Biochemist: The target is a Sel1 repeat family protein from unclassified Acidobacteriota: MPAAEAPGQPSLSGNTSRQKTSLSAPQLWVLVQAGNSNAAAALAELYIKGDGVAQNCTQARLLLLVASEKGNAVAIKRLAELDKTGCPPN

The starting nanobody, numbered sequentially, is: DVQLVESGGGVVQPGGSLRLSCVASGYSVRFAISGWYRQAPGKEREKVAHIAQSGYTEYADSAKGRFTISRDESKNTVYLQMNSLRPEDTAAYYCRAITLRDIQEYWGQGTLVTVSS

The predicted pose of the binder on its target:
């Protein structure tokens, strides 16, 4: 039973910068369940890298597929790369 | 518990038609991506068609113009209408769902389609 606690700080004061914010897997799952395709792509990256969660290429592929169905360009490209090369070794 | 139960397979002559059904339980097909895959002996499983939550459909080149995927939310069922069947369509056909609530994948146990004269 994995108990991956997110060590990163997910929130930023305001949105004054457009820098990428490192959200934890649980935080991203909430957004995914609300239909956020950018969160789905971000969560897939965590599963590809095994970052804060155990690596799970099947879960990553499913997240990218769902985001791709919504027209998310990042997810479309990433899904093609994943299908071609698989997950990197961790 | 999620279950997918396929039916409608059988033996048919070339040029014939079959309609496969995939009855879902444990989730609503309205909130899933549904698809049909097939696996012929000695071959890898391949996509035949899928239908997105929006209703958008996509088909493998081998299926275009001959097969139609659809869903009936009132019966919680996904269909594959297969027309102009050819011997190379002979395979086990599997229903797959990706549930959108939790982004999980489920497969049926398959239904066998044999196209022979």
């Amino acid at each position: 039973m994995p108990a991956a606690e997110a060590p990163g700080q997910p929130s930023l004061s305001g949105n004054t910068s457009r820098q990428k914010t490192s959200l934890s897997a649980p935080q991203l799952w909430v957004l995914v369940q609300a239909g956020n395709s950018n969160a789905a792509a971000a969560l897939a990256e965590l599963y590809i890298k095994g970052d804060g969660v155990a690596q799970n290429c099947t879960q990553a592929r499913l997240l990218l597929l769902v985001a791709s169905e919504k027209g998310n360009a990042v997810a479309i490209k990433r899904l093609a790369e994943l299908d071609k090369t698989g997950c990197p070794p961790n | 518990d999620v279950q997918l139960v396929e039916s409608g397979g059988g033996v048919v002559q070339p040029g014939g038609s079959l309609r496969l059904s995939c009855v879902a339980s444990g989730y609503s097909v309205r909130f899933a991506i549904s698809g049909w895959y097939r696996q012929a002996p000695g071959k890898e499983r391949e996509k035949v068609a899928h239908i997105a939550q929006s209703g958008y459909t996509e088909y493998a080149d081998s299926a275009k113009g001959r097969f139609t995927i659809s869903r009936d939310e009132s019966k919680n069922t996904v269909y594959l209408q297969m027309n102009s069947l050819r011997p190379e369509d002979t395979a086990a056909y599997y229903c797959r769902a990706i549930t959108l609530r939790d982004i999980q994948e489920y497969w049926g146990q398959g239904t066998l389609v044999t196209v022979s004269s």

Structural biologist: All the structures and binding effects here are computed, and would need experiments to confirm them.

Biochemist: What does E105R do in the binder's CDR3?

Structural biologist: It is predicted to be severely damaging. E105 rests against the target's L62, and with arginine the complex cannot be modelled reliably. The reversed charge or longer side chain may fit poorly here.

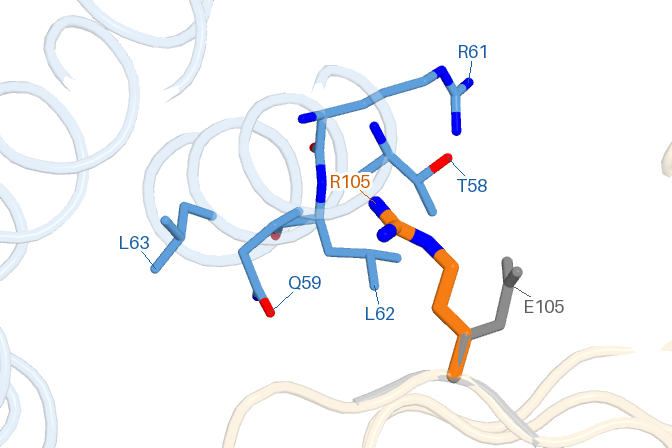
E105R, overlaid on the earlier pose near target Q59, R61 and L62, with the old side chain gray, the new orange and the target blue. Here and below, any dashes link polar atoms that lie close in one sampled model; the text follows the consensus of the predictions, so the two can differ.

Biochemist: And I98L, in the same loop?

Structural biologist: That is predicted to bind much better and becomes the running best. The side chain keeps target L65 and trades L62 for V66. Elsewhere, binder K47 gains a salt bridge to E69, H50 moves its hydrogen bond to E69's backbone, and Y56 meets K70. A differently branched side chain may let the whole interface settle.

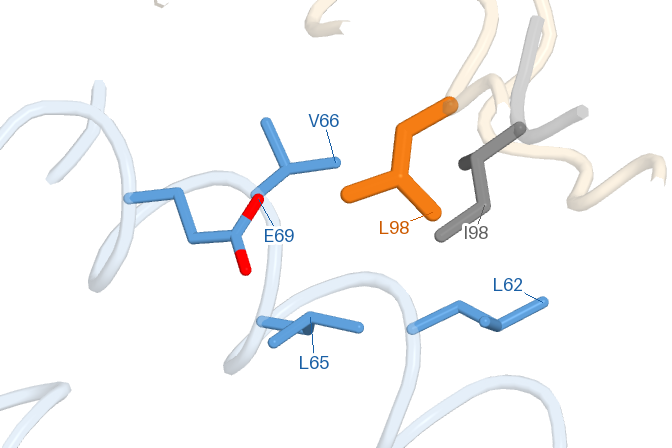
I98L beside target L62, L65, V66 and E69.

Biochemist: What about E105I on that background?

Structural biologist: The predicted effect is strongly negative. Isoleucine might seem a natural partner for target L62, yet no dependable binding arrangement emerges. Both replacements remove the carboxylate, so it may matter, though the L62 contact doesn't explain why.

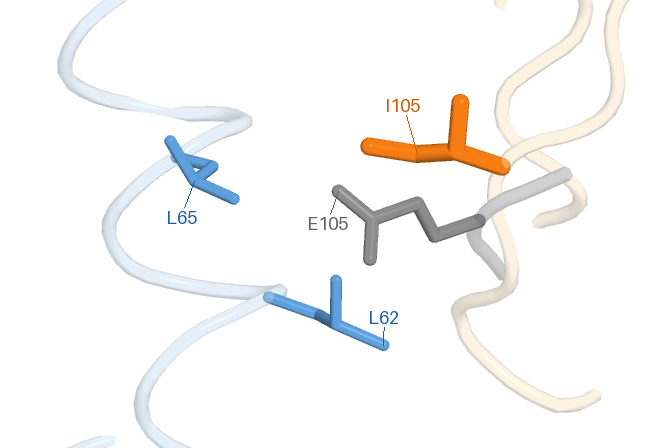
E105I with target L62 and L65.

Biochemist: How does Y56N fare in CDR2?

Structural biologist: It is predicted to impair binding. The tyrosine lies against target E69 and K70, while asparagine makes no lasting contact. A broad ring probably covers those long side chains as a small amide cannot.

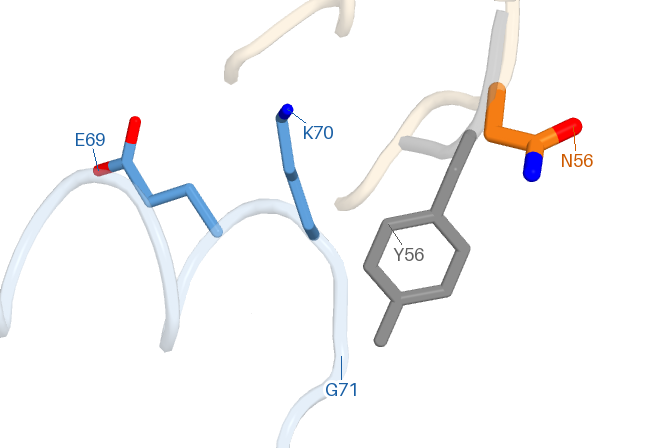
Y56N near target E69, K70 and G71.

Biochemist: What about F31Y with I33T in CDR1?

Structural biologist: The pair is predicted to bind worse. Neither aromatic residue at 31 engages the target. I33 touches V66, E69 and K70, but threonine keeps only E69, and binder L100 loses V66 and K70. Reduced hydrophobic coverage is a plausible cause, though neither mutation is isolated.

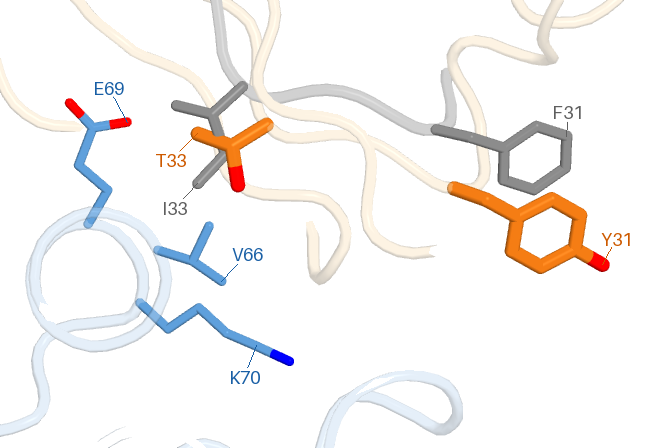
I33T and F31Y with target V66, E69 and K70.

Biochemist: And Y56D with L98F?

Structural biologist: Together they are predicted to be highly damaging, and the binder's placement becomes uncertain. Aspartate replaces a ring with negative charge beside target E69, while phenylalanine may crowd L65 and V66. Either could be responsible.

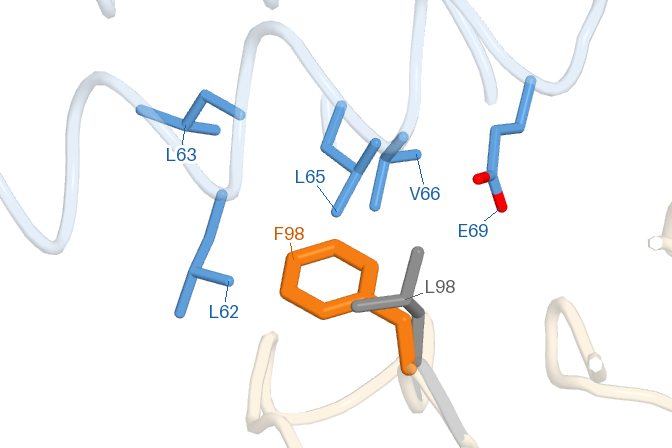
L98F, superimposed on the earlier pose, near target L62, L65 and V66.

Biochemist: What happens with I33S and Q104R?

Structural biologist: Predicted binding is far worse, with no convincing model of the complex. Serine offers little to cover target V66, E69 and K70. Q104 only grazes Q59 and L62, but arginine adds bulk and charge there, so it may contribute too.

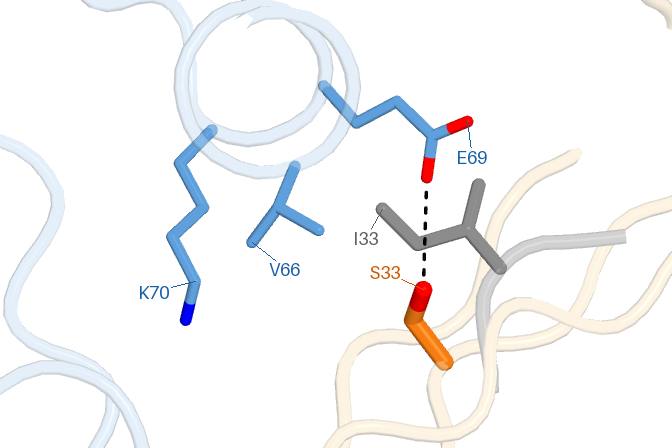
I33S beside target V66, E69 and K70.

Biochemist: How about F31Y with Q53D?

Structural biologist: This is predicted to be highly advantageous, and both mutations enter the running best. Q53 in CDR2 has no stable partner, whereas D53 forms a salt bridge with target K70. Y31 stays clear of the target, and binder L100 loses V66 and K70. The charge pair is the likelier explanation, although it isn't tested alone.

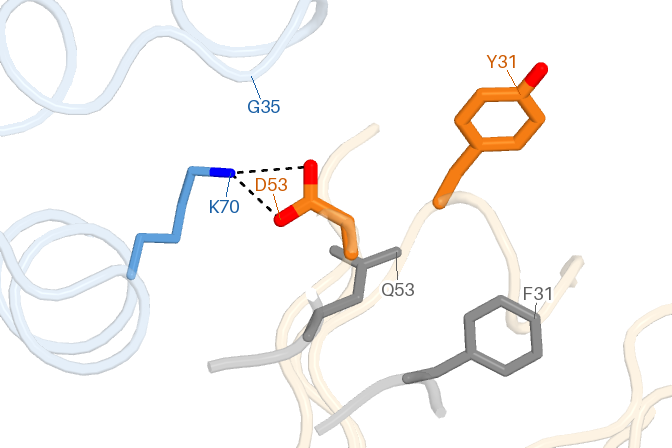
Q53D and F31Y with target G35 and K70.

Biochemist: Then I33K with D102H?

Structural biologist: That is predicted to impair binding severely, leaving no reliable docking position. Lysine brings charge to a spot beside hydrophobic target V66 and positive K70. D102, in CDR3, only brushes W29 and Q59, so I suspect position 33 more, without being able to separate them.

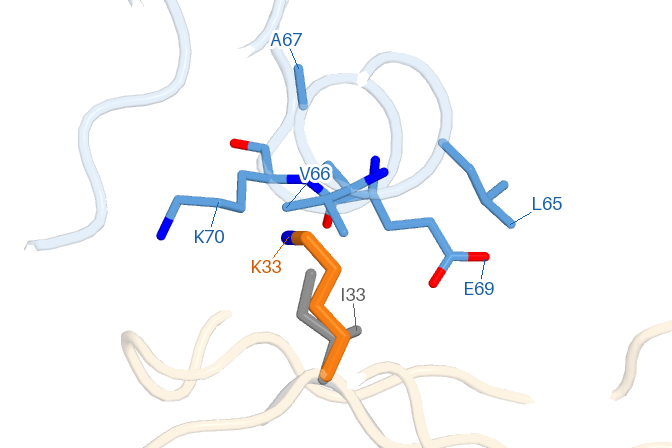
I33K, placed on the earlier pose, among target V66, E69 and K70.

Biochemist: What do D53E and D102E do?

Structural biologist: Their predicted effect is negative. E53 keeps the salt bridge to target K70, E102 skims W29 but no longer Q59, and binder L100 regains V66. The charges are unchanged, so length may matter, but the contacts offer no clear explanation.

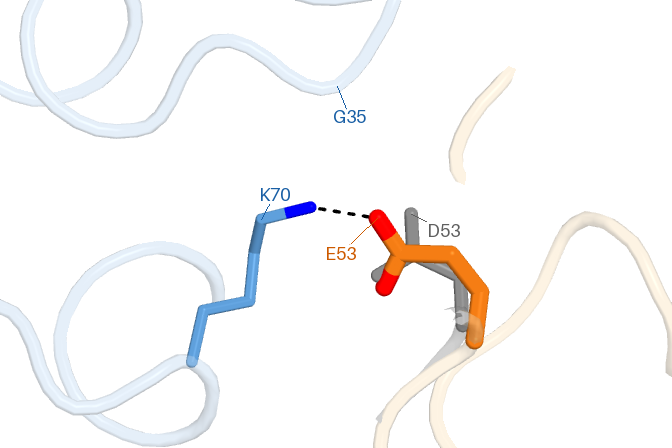
D53E with target G35 and K70.

Biochemist: And R101Q with D102K in CDR3?

Structural biologist: This design is predicted to bind worse. R101's backbone hydrogen bond to target Q33 fades to a faint contact, and K102 loses the light touch on W29 and Q59. Binder L100 regains V66, but I33 and A52 both lose K70. That suggests a shift across the interface, which could come from either mutation.

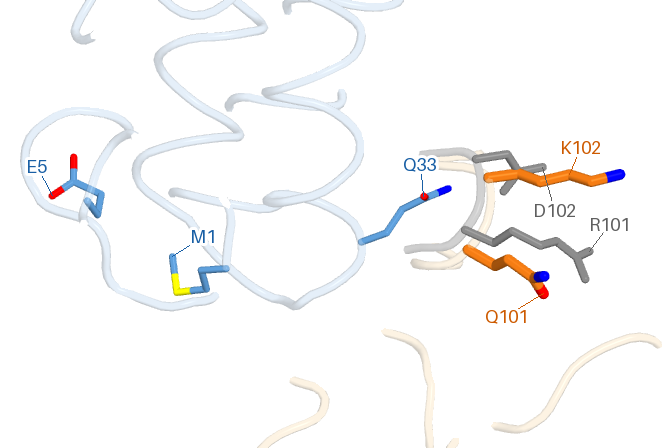
R101Q and D102K near target M1, E5 and Q33.

Biochemist: What about A52W with Y56A in CDR2?

Structural biologist: The combination is predicted to be very damaging. A52 sits against target K70, and Y56 covers E69, K70 and G71; after the mutations, the model finds no trustworthy fit. Tryptophan may be too large at 52, while alanine gives up the ring at 56.

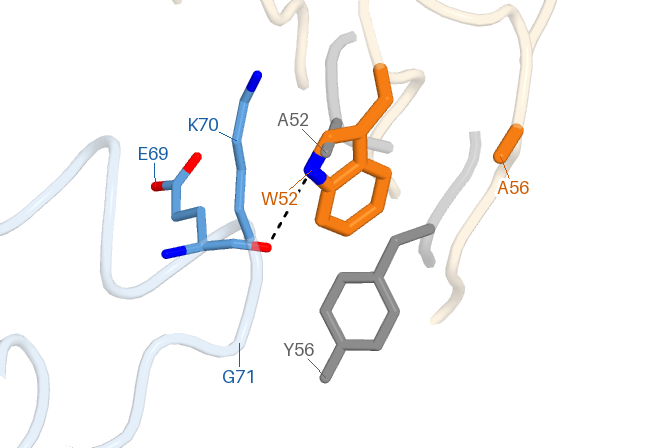
A52W and Y56A beside target E69, K70 and G71.

Biochemist: And R101K alone?

Structural biologist: It is predicted to be tolerated, with essentially no change, so the running best keeps arginine. Lysine preserves the hydrogen bond to target Q33. That bond uses the binder's backbone, which may be why a similar long, positive side chain serves equally well.

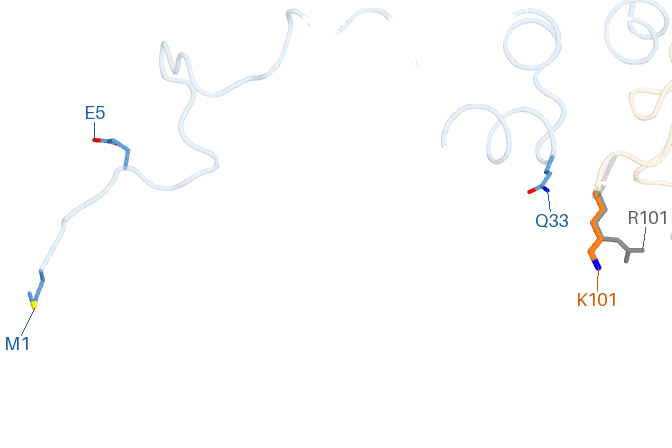
R101K near target M1, E5 and Q33.

Biochemist: How do D53G and Y56D fare?

Structural biologist: They are predicted to bind much worse, and the complex is poorly defined. Glycine cannot form the salt bridge to target K70, and aspartate cannot replace the ring over E69, K70 and G71. Both losses plausibly weaken the same patch.

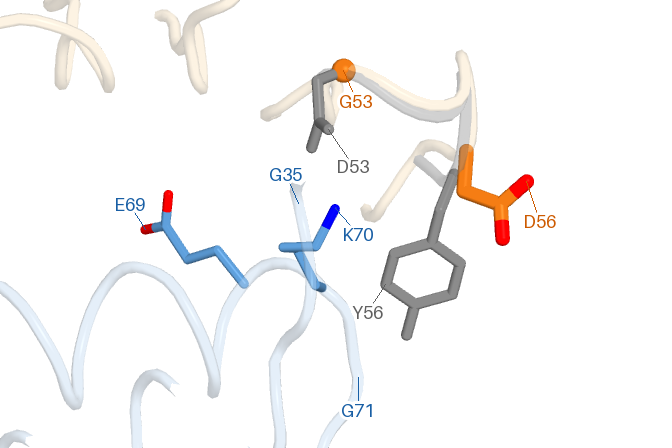
Y56D and D53G, overlaid on the earlier pose, near target E69, K70 and G71.

Biochemist: What about L98D with I103T?

Structural biologist: The predicted effect is strongly negative, with no credible bound arrangement. L98 contacts target L65 and V66. I103 nestles among W29, V32, L62, L63 and V66, its backbone hydrogen bonding to Q59. Charged or smaller polar residues probably suit this greasy surface poorly, though their separate costs are unknown.

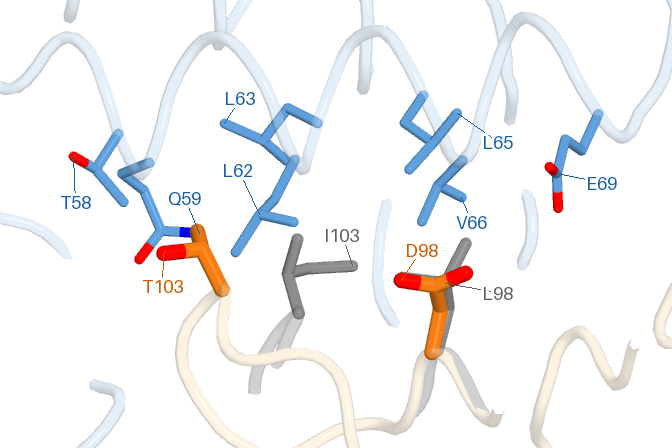
I103T and L98D, set on the earlier pose, near target Q59, L62, L63, L65 and V66.

Biochemist: And S54D with L98I?

Structural biologist: This is predicted to improve binding, and both mutations are kept. S54 makes no consistent contact, while D54 joins D53 in pairing with target K70. I98 touches L65 and V66 just as leucine does. The added salt bridge probably helps, particularly since leucine was favored at 98 earlier, but the mutations aren't separated.

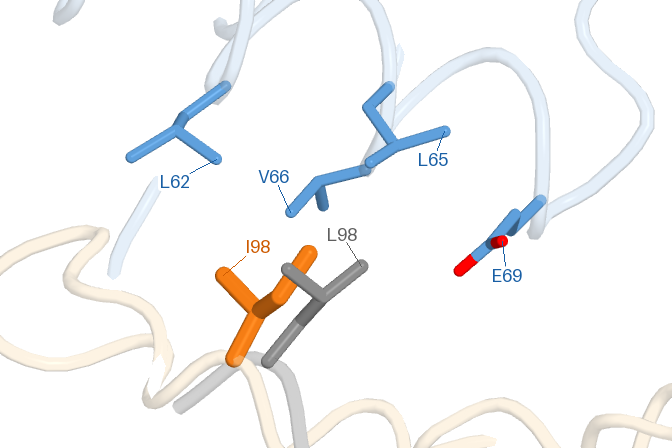
L98I beside target L62, L65, V66 and E69.

Biochemist: Which design is best overall?

Structural biologist: That one, which carries F31Y, Q53D and S54D, with position 98 back to isoleucine. Its interface is modelled confidently, and it is predicted to bind far better than the start: DVQLVESGGGVVQPGGSLRLSCVASGYSVRYAISGWYRQAPGKEREKVAHIADDGYTEYADSAKGRFTISRDESKNTVYLQMNSLRPEDTAAYYCRAITLRDIQEYWGQGTLVTVSS

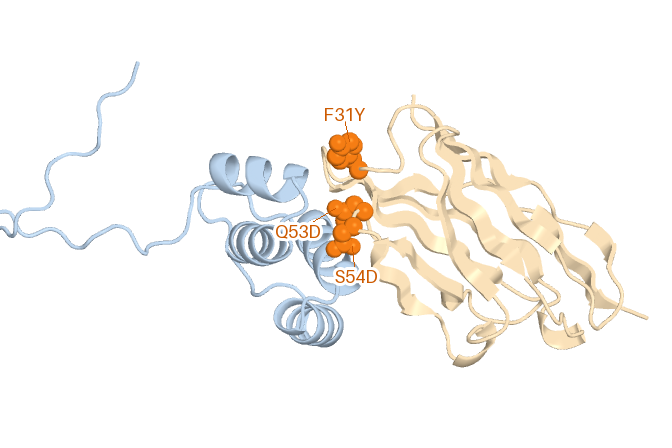
The final complex, with the target pale blue, the binder pale orange and side chains that differ from the start as orange spheres.

Biochemist: So what does this target want from a binder?

Structural biologist: The predictions favor aliphatic side chains against its hydrophobic helical surface: leucine or isoleucine at binder 98 for L65 and V66, isoleucine at 103 for W29, V32, L62 and L63, and isoleucine at 33 for V66 and its neighbors. Hydrogen bonds from CDR3 to target Q33 and Q59 border that patch.

They also favor complementary charge. Binder aspartates at 53 and 54 pair with target K70, while K47 and R96 form salt bridges with E69 and H50 bonds to its backbone. Tyrosine at 56 covers this region, with a small alanine at 52 alongside. Position 101 accepts arginine or lysine.

The clearest things to avoid are replacing E105 with arginine or isoleucine and losing the ring at 56. Designs with polar or charged residues at 33, 98 or 103, or bulky aromatics at 52 or 98, are also predicted to bind worse, though that evidence comes from paired mutations.